The starting design was a 121-residue nanobody (VHH) set against a MoaD family protein from Vulcanisaeta, with CDR3 running along a target strand and CDR2 resting near the end of a helix. All complexes here were modeled, and every binding outcome is a prediction drawn from them rather than a measurement.

Target: MRIKVKFFGDLYELVGAFRIELETPNGLSIRDLIDLISHTFNPKFAEAVLDGDGRLRGEYVVLVNGKAIEWLNGLATKLNDNDEVVFLPPAEGG

Starting design: QVQLVESGGGLVQPGGSLRLSCAASGIISSDYLAGWYRQAPGKQRELVARSISDGRTVYADSVKGRFTISRDNDKSTVYLQMNSLKPEDTAVYYCNIIPNIDGVYRVRGSWGQGTQVTVSS

Structure prediction before any mutation:
């Protein structure tokens, strides 16, 4: 399946790309996607978005087709063909 | 779309050097990301070196200071210079080239045949 991903802020700096498109196996979870991005682009990506227990750091937001994964299945959320995933870094004041 | 051919592998003694090449054909953009990966027997494929569009490079800690990624954009060729080789560097080495097409970096889901590097003591 094909997954579209966008990166902003410090995550854009780690990946070196604003928009990517990945060919993936079917049934990829958000956690699997984080691992794939880290393996493909920069191992520091997973360190930035996950804490030491493997949970999403509270200051980051992950959207699947505009919905935050907290309203889905969290990091276990499964992706479908042509899904768009957005990784948003911590918001700054203002 | 893009066809990749890895070459330059071989058998080398510890402390030796090799230079790997990744020749790409079918690239329609000079804006691309490039990387080298390796897979040792019984292990998962791991990132070795990657160039980023802003000119920065990322290296695995185990190869930092010994390996250098470079590229020749005129020839659509990516290189990995490997110095001070160790038995732990024995693996099949793969390249990946991720072209920017219409503002999107498109990552392939498939890998080439790779090139075998064997460092034997």
């Amino acid at each position: 399946m094909r997954i579209k991903v966008k990166f902003f802020g410090d995550l854009y700096e780690l990946v070196g790309a604003f928009r990517i498109e990945l060919e993936t196996p079917n049934g990829l979870s958000i956690r699997d996607l984080i691992d794939l991005i880290s393996h493909t682009f920069n191992p520091k990506f997973a360190e930035a978005v996950l804490d030491g227990d493997g949970r999403l750091r509270g200051e980051y937001v992950v959207l699947v087709n505009g919905k935050a994964i907290e309203w889905l299945n969290g990091l276990a959320t499964k992706l479908n063909d042509n899904d768009e995933v957005v990784f948003l870094p911590p918001a700054e004041g203002g | 779309q893009v066809q990749l051919v890895e070459s330059g592998g071989g058998l080398v003694q510890p402390g030796g050097s090799l230079r790997l090449s990744c020749a790409a054909s079918g690239i329609i953009s000079s804006d691309y990301l490039a990387g080298w990966y390796r897979q040792a027997p019984g292990k998962q494929r791991e990132l070795v070196a990657r160039s980023i569009s802003d000119g920065r490079t990322v290296y695995a800690d185990s190869v930092k200071g010994r390996f250098t990624i470079s590229r020749d954009n005129d020839k659509s060729t990516v290189y990995l210079q490997m110095n001070s080789l160790k038995p732990e560097d024995t693996a099949v080495y793969y390249c990946n080239i991720i072209p920017n097409i219409d503002g999107v970096y498109r990552v392939r889901g498939s890998w080439g045949q790779g090139t075998q590097v064997t460092v034997s003591s």

Numbering is sequential along each chain and follows no antibody scheme. In CDR3, binder Y105 and V107 paired backbone to backbone with target R19, E21 and E23. In CDR2, binder I52 and S53 met target G16, while binder R56 formed a salt bridge with target E13. Binder L33, R50, I98 and V107 gathered around target F41, and binder framework residue Y37 hydrogen-bonded to the backbone of target T40.

## Variant 1: positions 53, 58 and 108

Together, S53G, V58I and R108P were predicted to be neutral, so the starting design stayed. Glycine kept a hydrogen bond to target G16, using its backbone. Isoleucine lay against target N42 as valine had, and proline only grazed target E23, like the arginine before it. Elsewhere, added packing along the target strand may have offset lost hydrogen bonds to target F41 and R19.

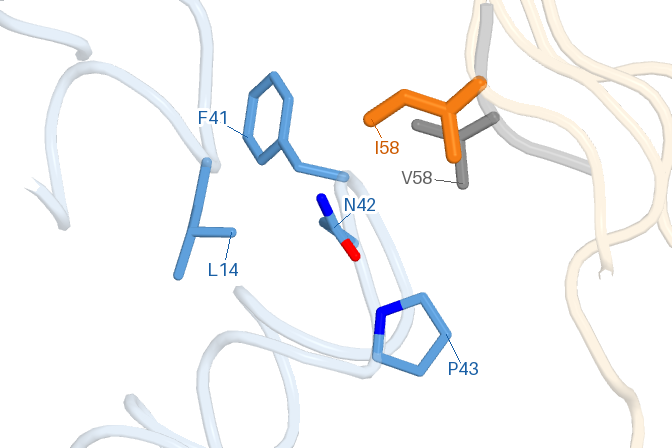
V58I is shown with the old side chain in gray, the new one in orange, and target L14, F41, N42 and P43 in blue. Only one of the repeated predictions is pictured each time, with dashes for its possible hydrogen bonds; the text goes by what most predictions agree on, which may be fewer bonds.

## Variant 2: positions 53, 54 and 105

The combination of S53G, D54H and Y105W was predicted to be beneficial and became the best design so far. Aspartate had made no lasting contact, whereas histidine packed against target Y12 and hydrogen-bonded to it, as a polar ring can. Tryptophan preserved the strand pairing and extended the packing from target A17 to I20. Glycine again bonded to target G16. This variant alone could not divide the credit.

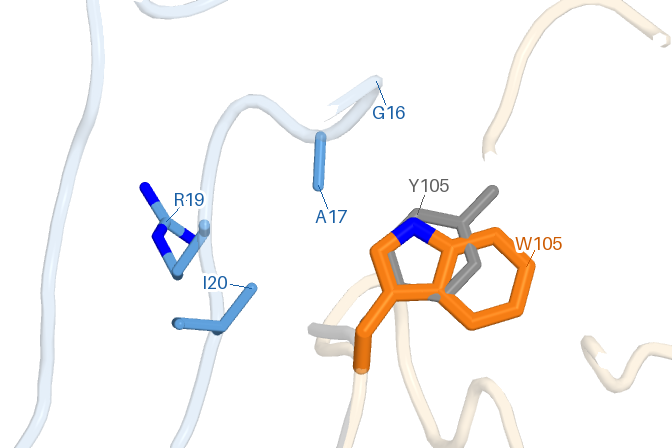
Y105W is shown beside target A17, R19 and I20.

## Variant 3: positions 54, 98 and 107

H54Q, I98S and V107H were predicted to be deleterious and were dropped. Glutamine only brushed target Y12, and serine gave up isoleucine's contact with target F41. Binder H107 still reached target L22, T40 and F41, but lost the backbone bond to target E23. More polar side chains probably suited the surroundings of F41 poorly.

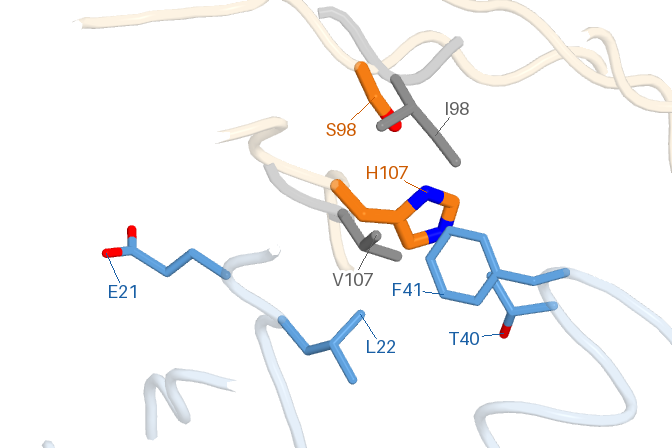
V107H and I98S appear with target E21, L22, T40 and F41.

## Variant 4: position 58

On its own, V58W was predicted to be strongly deleterious. Valine had rested on target N42; tryptophan met target P43 instead, and the binder shifted. Binder Y37 moved from target T40 to H39, and binder I52 left target V15. New contacts with target F41 did not compensate, suggesting that the large ring fitted only by displacing a better arrangement.

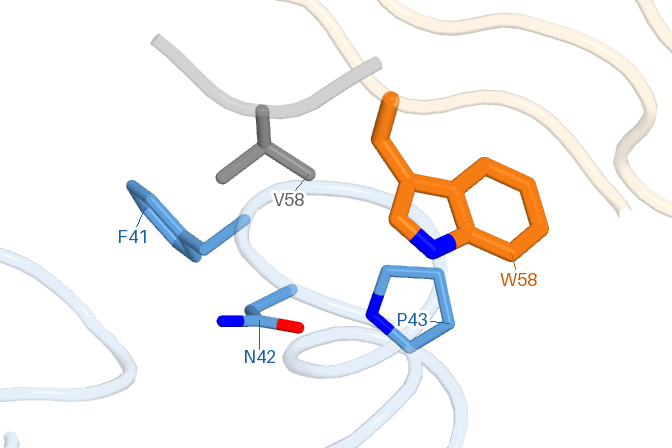
V58W is drawn with target F41, N42 and P43.

## Variant 5: position 107

The single change V107A was predicted to be deleterious. Alanine still touched target F41, but lost valine's packing against target L22 and T40 and its backbone bond to target E23. Valine's branches apparently linked the target's strand and helix, and may have steadied the backbone pairing too.

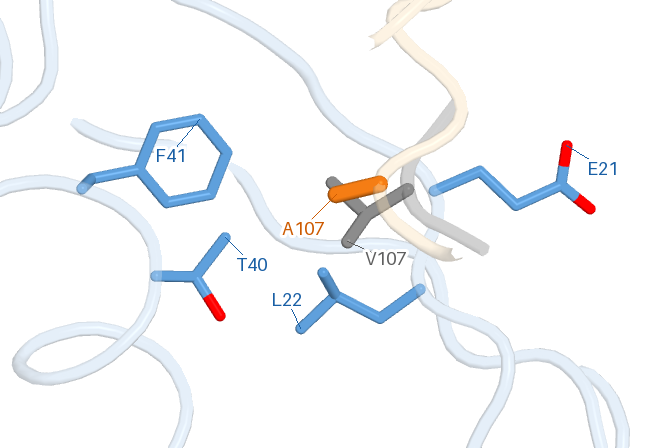
V107A is shown among target E21, L22, T40 and F41.

## Variant 6: positions 105, 106 and 108

For W105Y, R106L and R108G, the predicted effect was neutral, and none was kept. Tyrosine reproduced tryptophan's contacts, suggesting that either ring could serve. Leucine packed against target E21, which arginine had hardly reached, while glycine made no stable contact. Possibly balancing that gain, binder G109 lost its bond to target E23 and binder Y37 its packing against target T40.

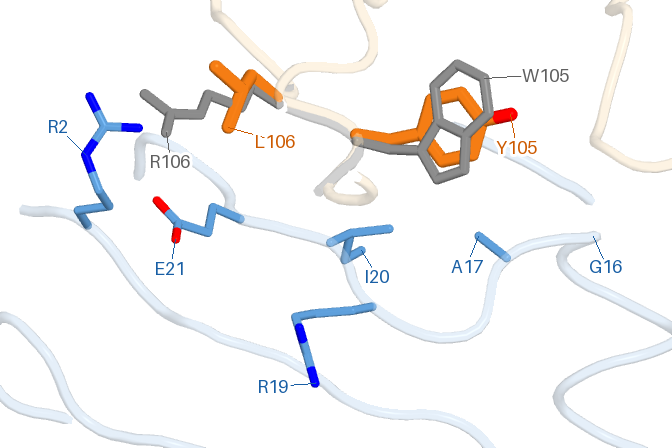
W105Y and R106L appear beside target A17, R19, I20 and E21.

## Variant 7: positions 98, 106 and 109

I98L, R106S and G109D were predicted to be strongly deleterious. Previously, binder I98 had contacted target F41, binder R106 had skimmed target E21, and binder G109 had bonded to target E23. The variant could not be placed reliably, so its contacts were unknown. Repulsion between the new aspartate and E23 was one possible cause.

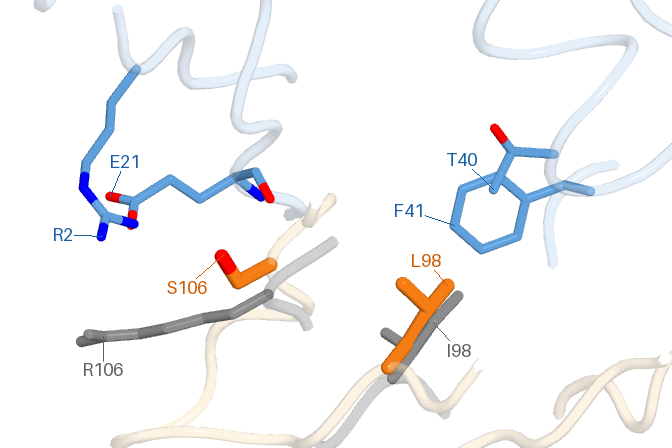
I98L and R106S are overlaid on the earlier design's pose, with target R2, E21, T40 and F41.

## Variant 8: positions 53, 54 and 101

The prediction for G53S, H54D and I101T was strongly deleterious. Serine still bonded to target G16, and binder position 101 had no steady contact in either form. Aspartate lost both the packing and the hydrogen bond with target Y12, making it the likeliest cause, although binder I52 also parted from target V15.

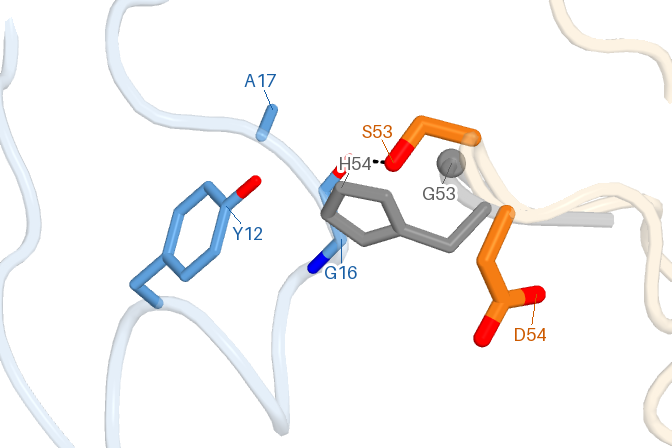
G53S and H54D are shown with target Y12, G16 and A17.

## Variant 9: positions 104, 108 and 109

As a set, V104R, R108Q and G109S were predicted to be deleterious. Valine had covered target R19, I20 and E21; arginine packed only against R19, though it formed a salt bridge with E21. Glutamine remained marginal at target E23, and serine lost glycine's bond to it. The new charge pair seemingly did not repay those losses.

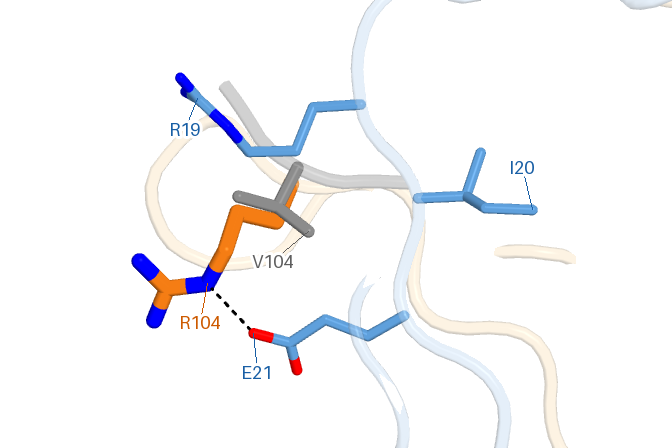
V104R is drawn beside target R19, I20 and E21.

## Variant 10: positions 53, 103 and 107

G53Q, G103A and V107I were predicted to be strongly deleterious, leaving no trustworthy binding mode. Each added bulk: at the backbone contact with target G16, at a glancing contact with target R19, and among target L22, T40 and F41, respectively. Crowding was plausible, but could not be traced to one change.

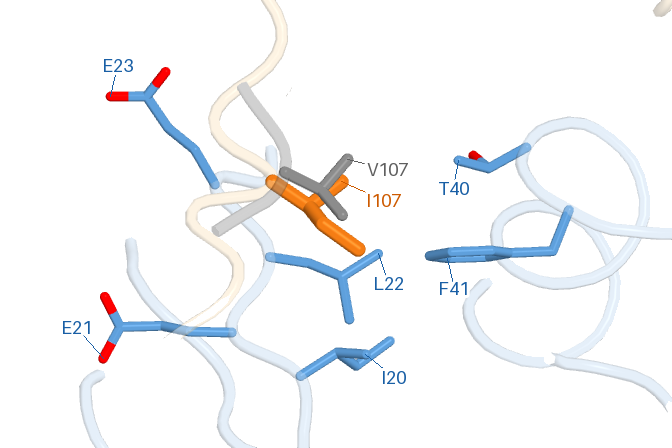
V107I is superimposed on the earlier design's pose, near target L22, T40 and F41.

## Variant 11: positions 52, 98 and 108

Combining I52W, I98F and R108K was predicted to be strongly deleterious. Binder I52 had lain against target V15 and G16, and binder I98 against target F41, while the arginine had scarcely met target E23. The aromatic replacements may have been too large, but the modeled complex was too uncertain to tell.

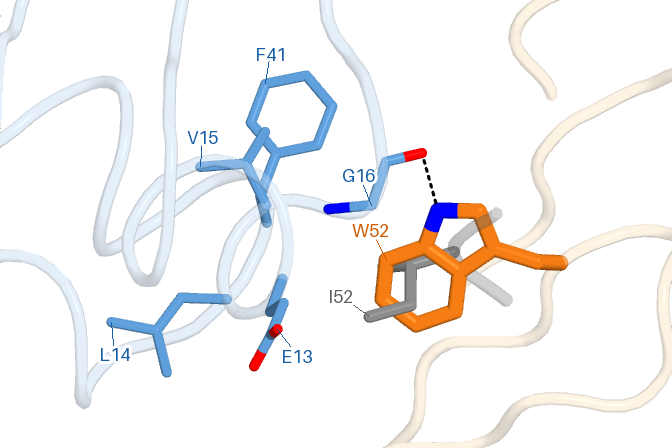
I52W appears with target V15, G16 and F41.

## Variant 12: positions 56, 107 and 108

With R56Y, V107F and R108H, the predicted effect was strongly deleterious. No dependable placement emerged. Binder R56 had bonded to the backbone of target E13, and binder R108 had been peripheral. Phenylalanine may have overfilled valine's space among target L22, T40 and F41.

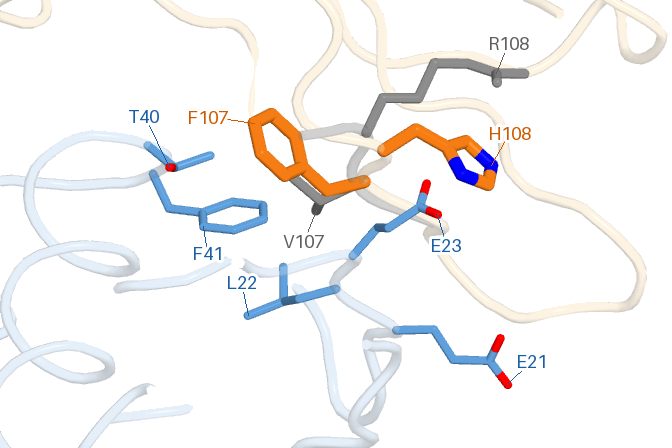
V107F and R108H are shown with target L22, E23, T40 and F41.

## Variant 13: positions 57, 101 and 106

T57I, I101T and R106I were predicted to be beneficial, and all were carried forward. Binder positions 57 and 101 made no steady target contact before or after. Binder I106 packed against target E21, and binder R108 gained packing and a salt bridge at target E23 as binder G109 lost its bond there. Beta-branched isoleucine favors strands and may have settled this segment, though indirect effects of the other changes remained possible.

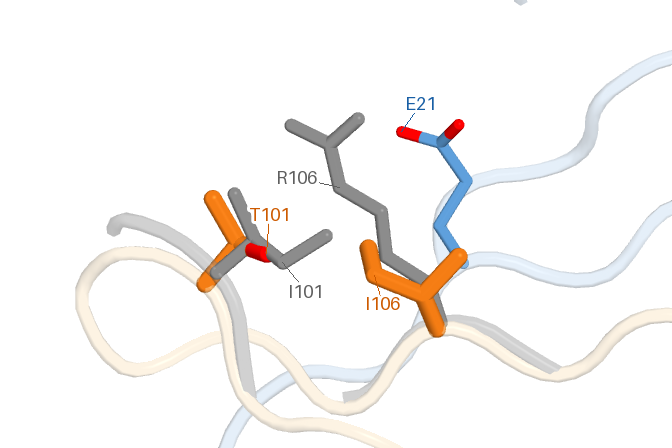
R106I and I101T are drawn with target E21.

## Variant 14: position 52

I52L alone was predicted to be beneficial and gave the new best design so far. Leucine kept the contact with target V15 and traded target G16 for F41, so the same volume, branched differently, probably fitted this hydrophobic patch better. Binder Y37, R50 and H54 gained hydrogen bonds to the target backbone at H39, T40 and E13, respectively, while Y37 gave up its packing against T40 and H54 its bond to target Y12.

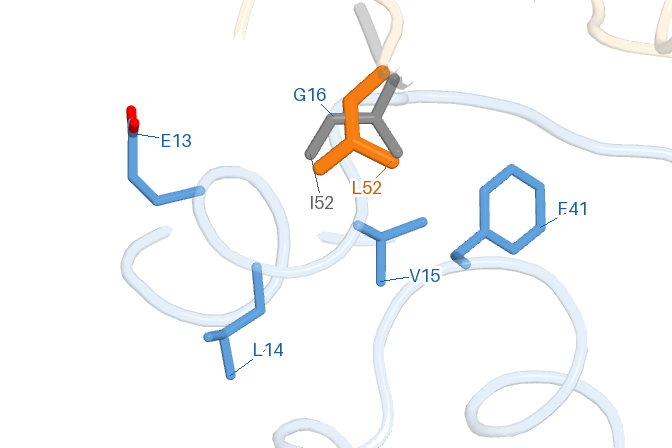
I52L is shown beside target V15, G16 and F41.

## Variant 15: positions 53, 54 and 106

The reversions G53S, H54D and I106R were predicted to be strongly deleterious. Serine retained a bond to target G16, but aspartate lost histidine's contacts with target Y12, E13 and G16, and binder L52 came away from target V15 and F41. Arginine's salt bridge with target E21 apparently could not make up for the loosened CDR2.

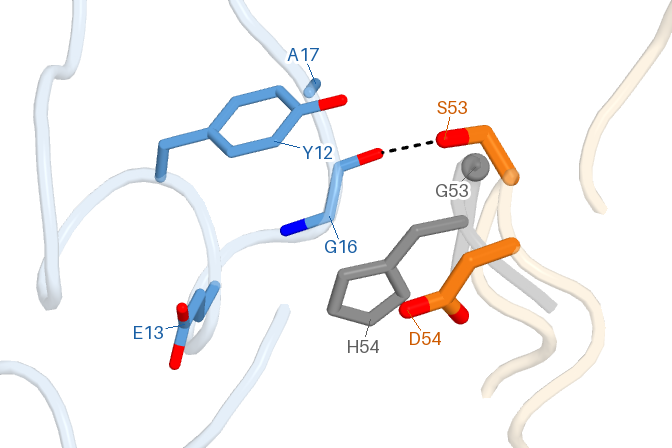
H54D and G53S appear with target Y12, E13, G16 and A17.

## Variant 16: positions 52, 56 and 106

L52I, R56L and I106T were jointly predicted to be strongly deleterious. They replaced residues that had packed against target V15, F41 and E21 and grazed target E13. Undoing the favorable leucine probably contributed, but earlier designs had docked with isoleucine there. This one had no reliable pose, so contacts could not explain the size of the loss.

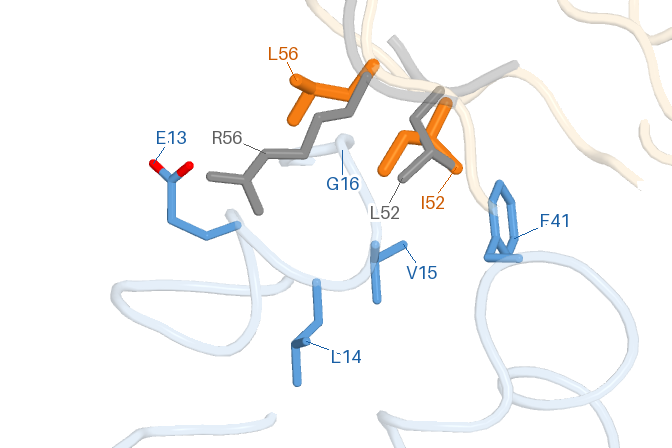
L52I and R56L are laid over the earlier design's pose, with target E13, V15, G16 and F41.

## Variant 17: positions 52, 98 and 108

For L52F, I98V and R108N, the prediction was strongly deleterious. Phenylalanine met target G16 instead of V15 and F41, valine contacted target T40 instead of F41, and asparagine lost the salt bridge to target E23. Binder G53 and H54 also lost hydrogen bonds, as though the larger ring had pushed CDR2 out of place.

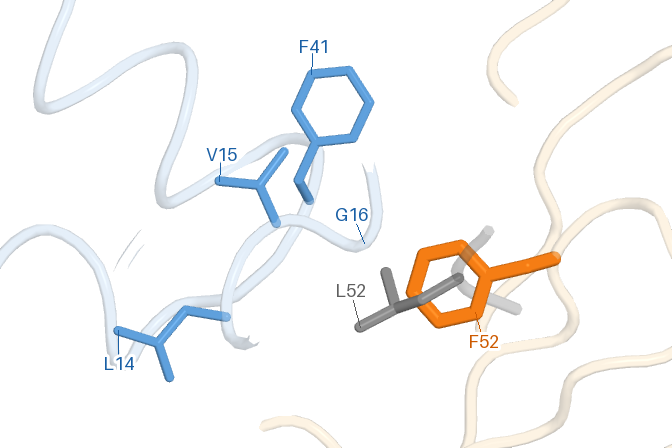
L52F is drawn among target L14, V15, G16 and F41.

## Variant 18: positions 52, 53 and 56

L52F, G53F and R56H were predicted to be strongly deleterious. The changes put rings into a loop that had fitted against target V15, G16 and F41 and skirted target E13. Excess bulk was a reasonable guess, but the binder's position was too uncertain to check it.

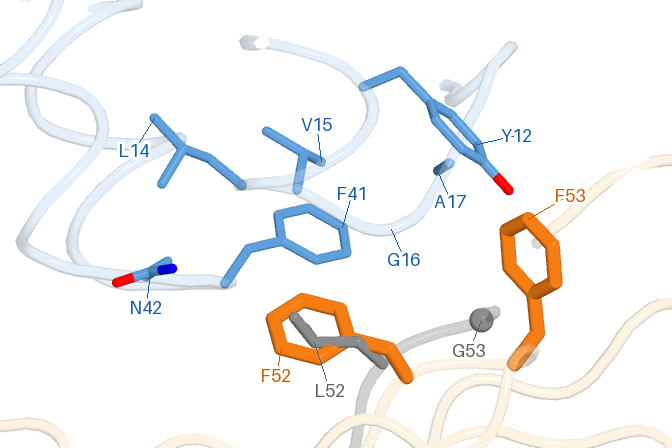
L52F and G53F are overlaid on the earlier design's pose, near target Y12, V15, G16 and F41.

## Variant 19: position 54

By itself, H54D was predicted to be strongly deleterious. Histidine had packed against target Y12, E13 and G16 and bonded to the E13 backbone; aspartate merely brushed G16. CDR3 also lost contacts with target R19 and E21. A short, negative side chain probably offered too little surface and sat badly near acidic E13. This supported H54D as a major cause of the losses in variants 8 and 15.

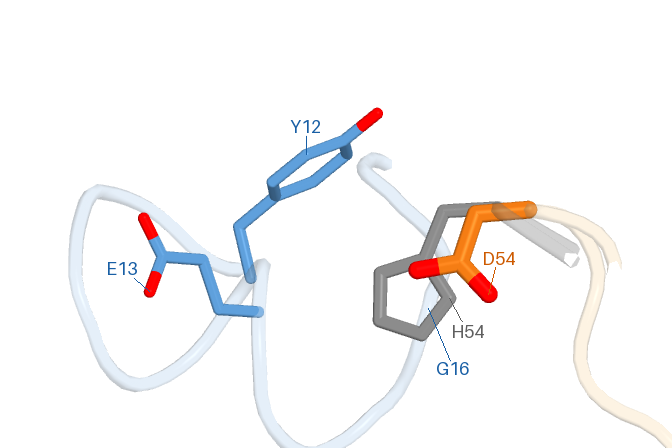
H54D is shown beside target Y12, E13 and G16.

## The final design

The best design overall was variant 14, carrying I52L, S53G, D54H, T57I, I101T, Y105W and R106I. It was predicted to be far better than the start, and its interface was modeled with confidence.

Final sequence: QVQLVESGGGLVQPGGSLRLSCAASGIISSDYLAGWYRQAPGKQRELVARSLGHGRIVYADSVKGRFTISRDNDKSTVYLQMNSLKPEDTAVYYCNIIPNTDGVWIVRGSWGQGTQVTVSS

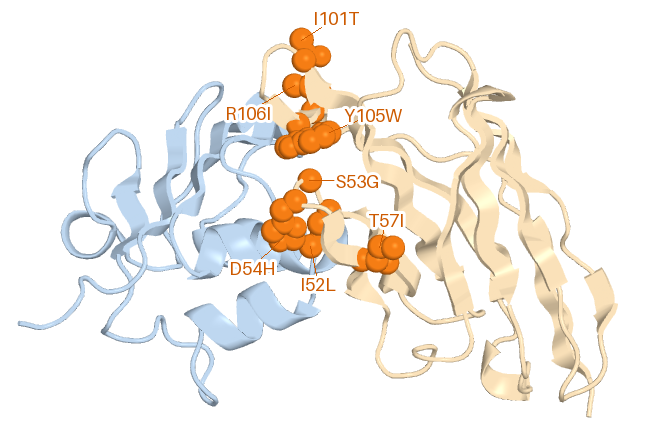
The whole final complex is shown with the target in pale blue, the binder in pale orange and the side chains that differ from the start as orange spheres.

## What this target wants

In binder CDR2, the predictions favored leucine at 52, reaching target V15 and F41, and histidine at 54, against target Y12, E13 and G16. Single changes supported both. Glycine between them fitted against G16, though its own contribution was never isolated.

In CDR3, they favored backbone pairing with target R19, E21 and E23, supported by binder V104, an aromatic residue at 105 and, less certainly, isoleucine at 106 and arginine at 108. Binder V107 and I98 supplied medium-sized hydrophobic side chains around target F41, with direct evidence for the valine. Binder Y37 and R50 bonded to the nearby target backbone but were never varied.

The predictions disfavored aspartate at binder position 54, tryptophan at 58 and alanine at 107. Combinations placing aromatic rings at 52, 53, 98 or 107, or polar groups at 98 and 107, also fared poorly. New salt bridges to target E21 did not rescue variants that lost packing, so the modeled preference was for closely fitting side chains that left the backbone hydrogen bonds intact.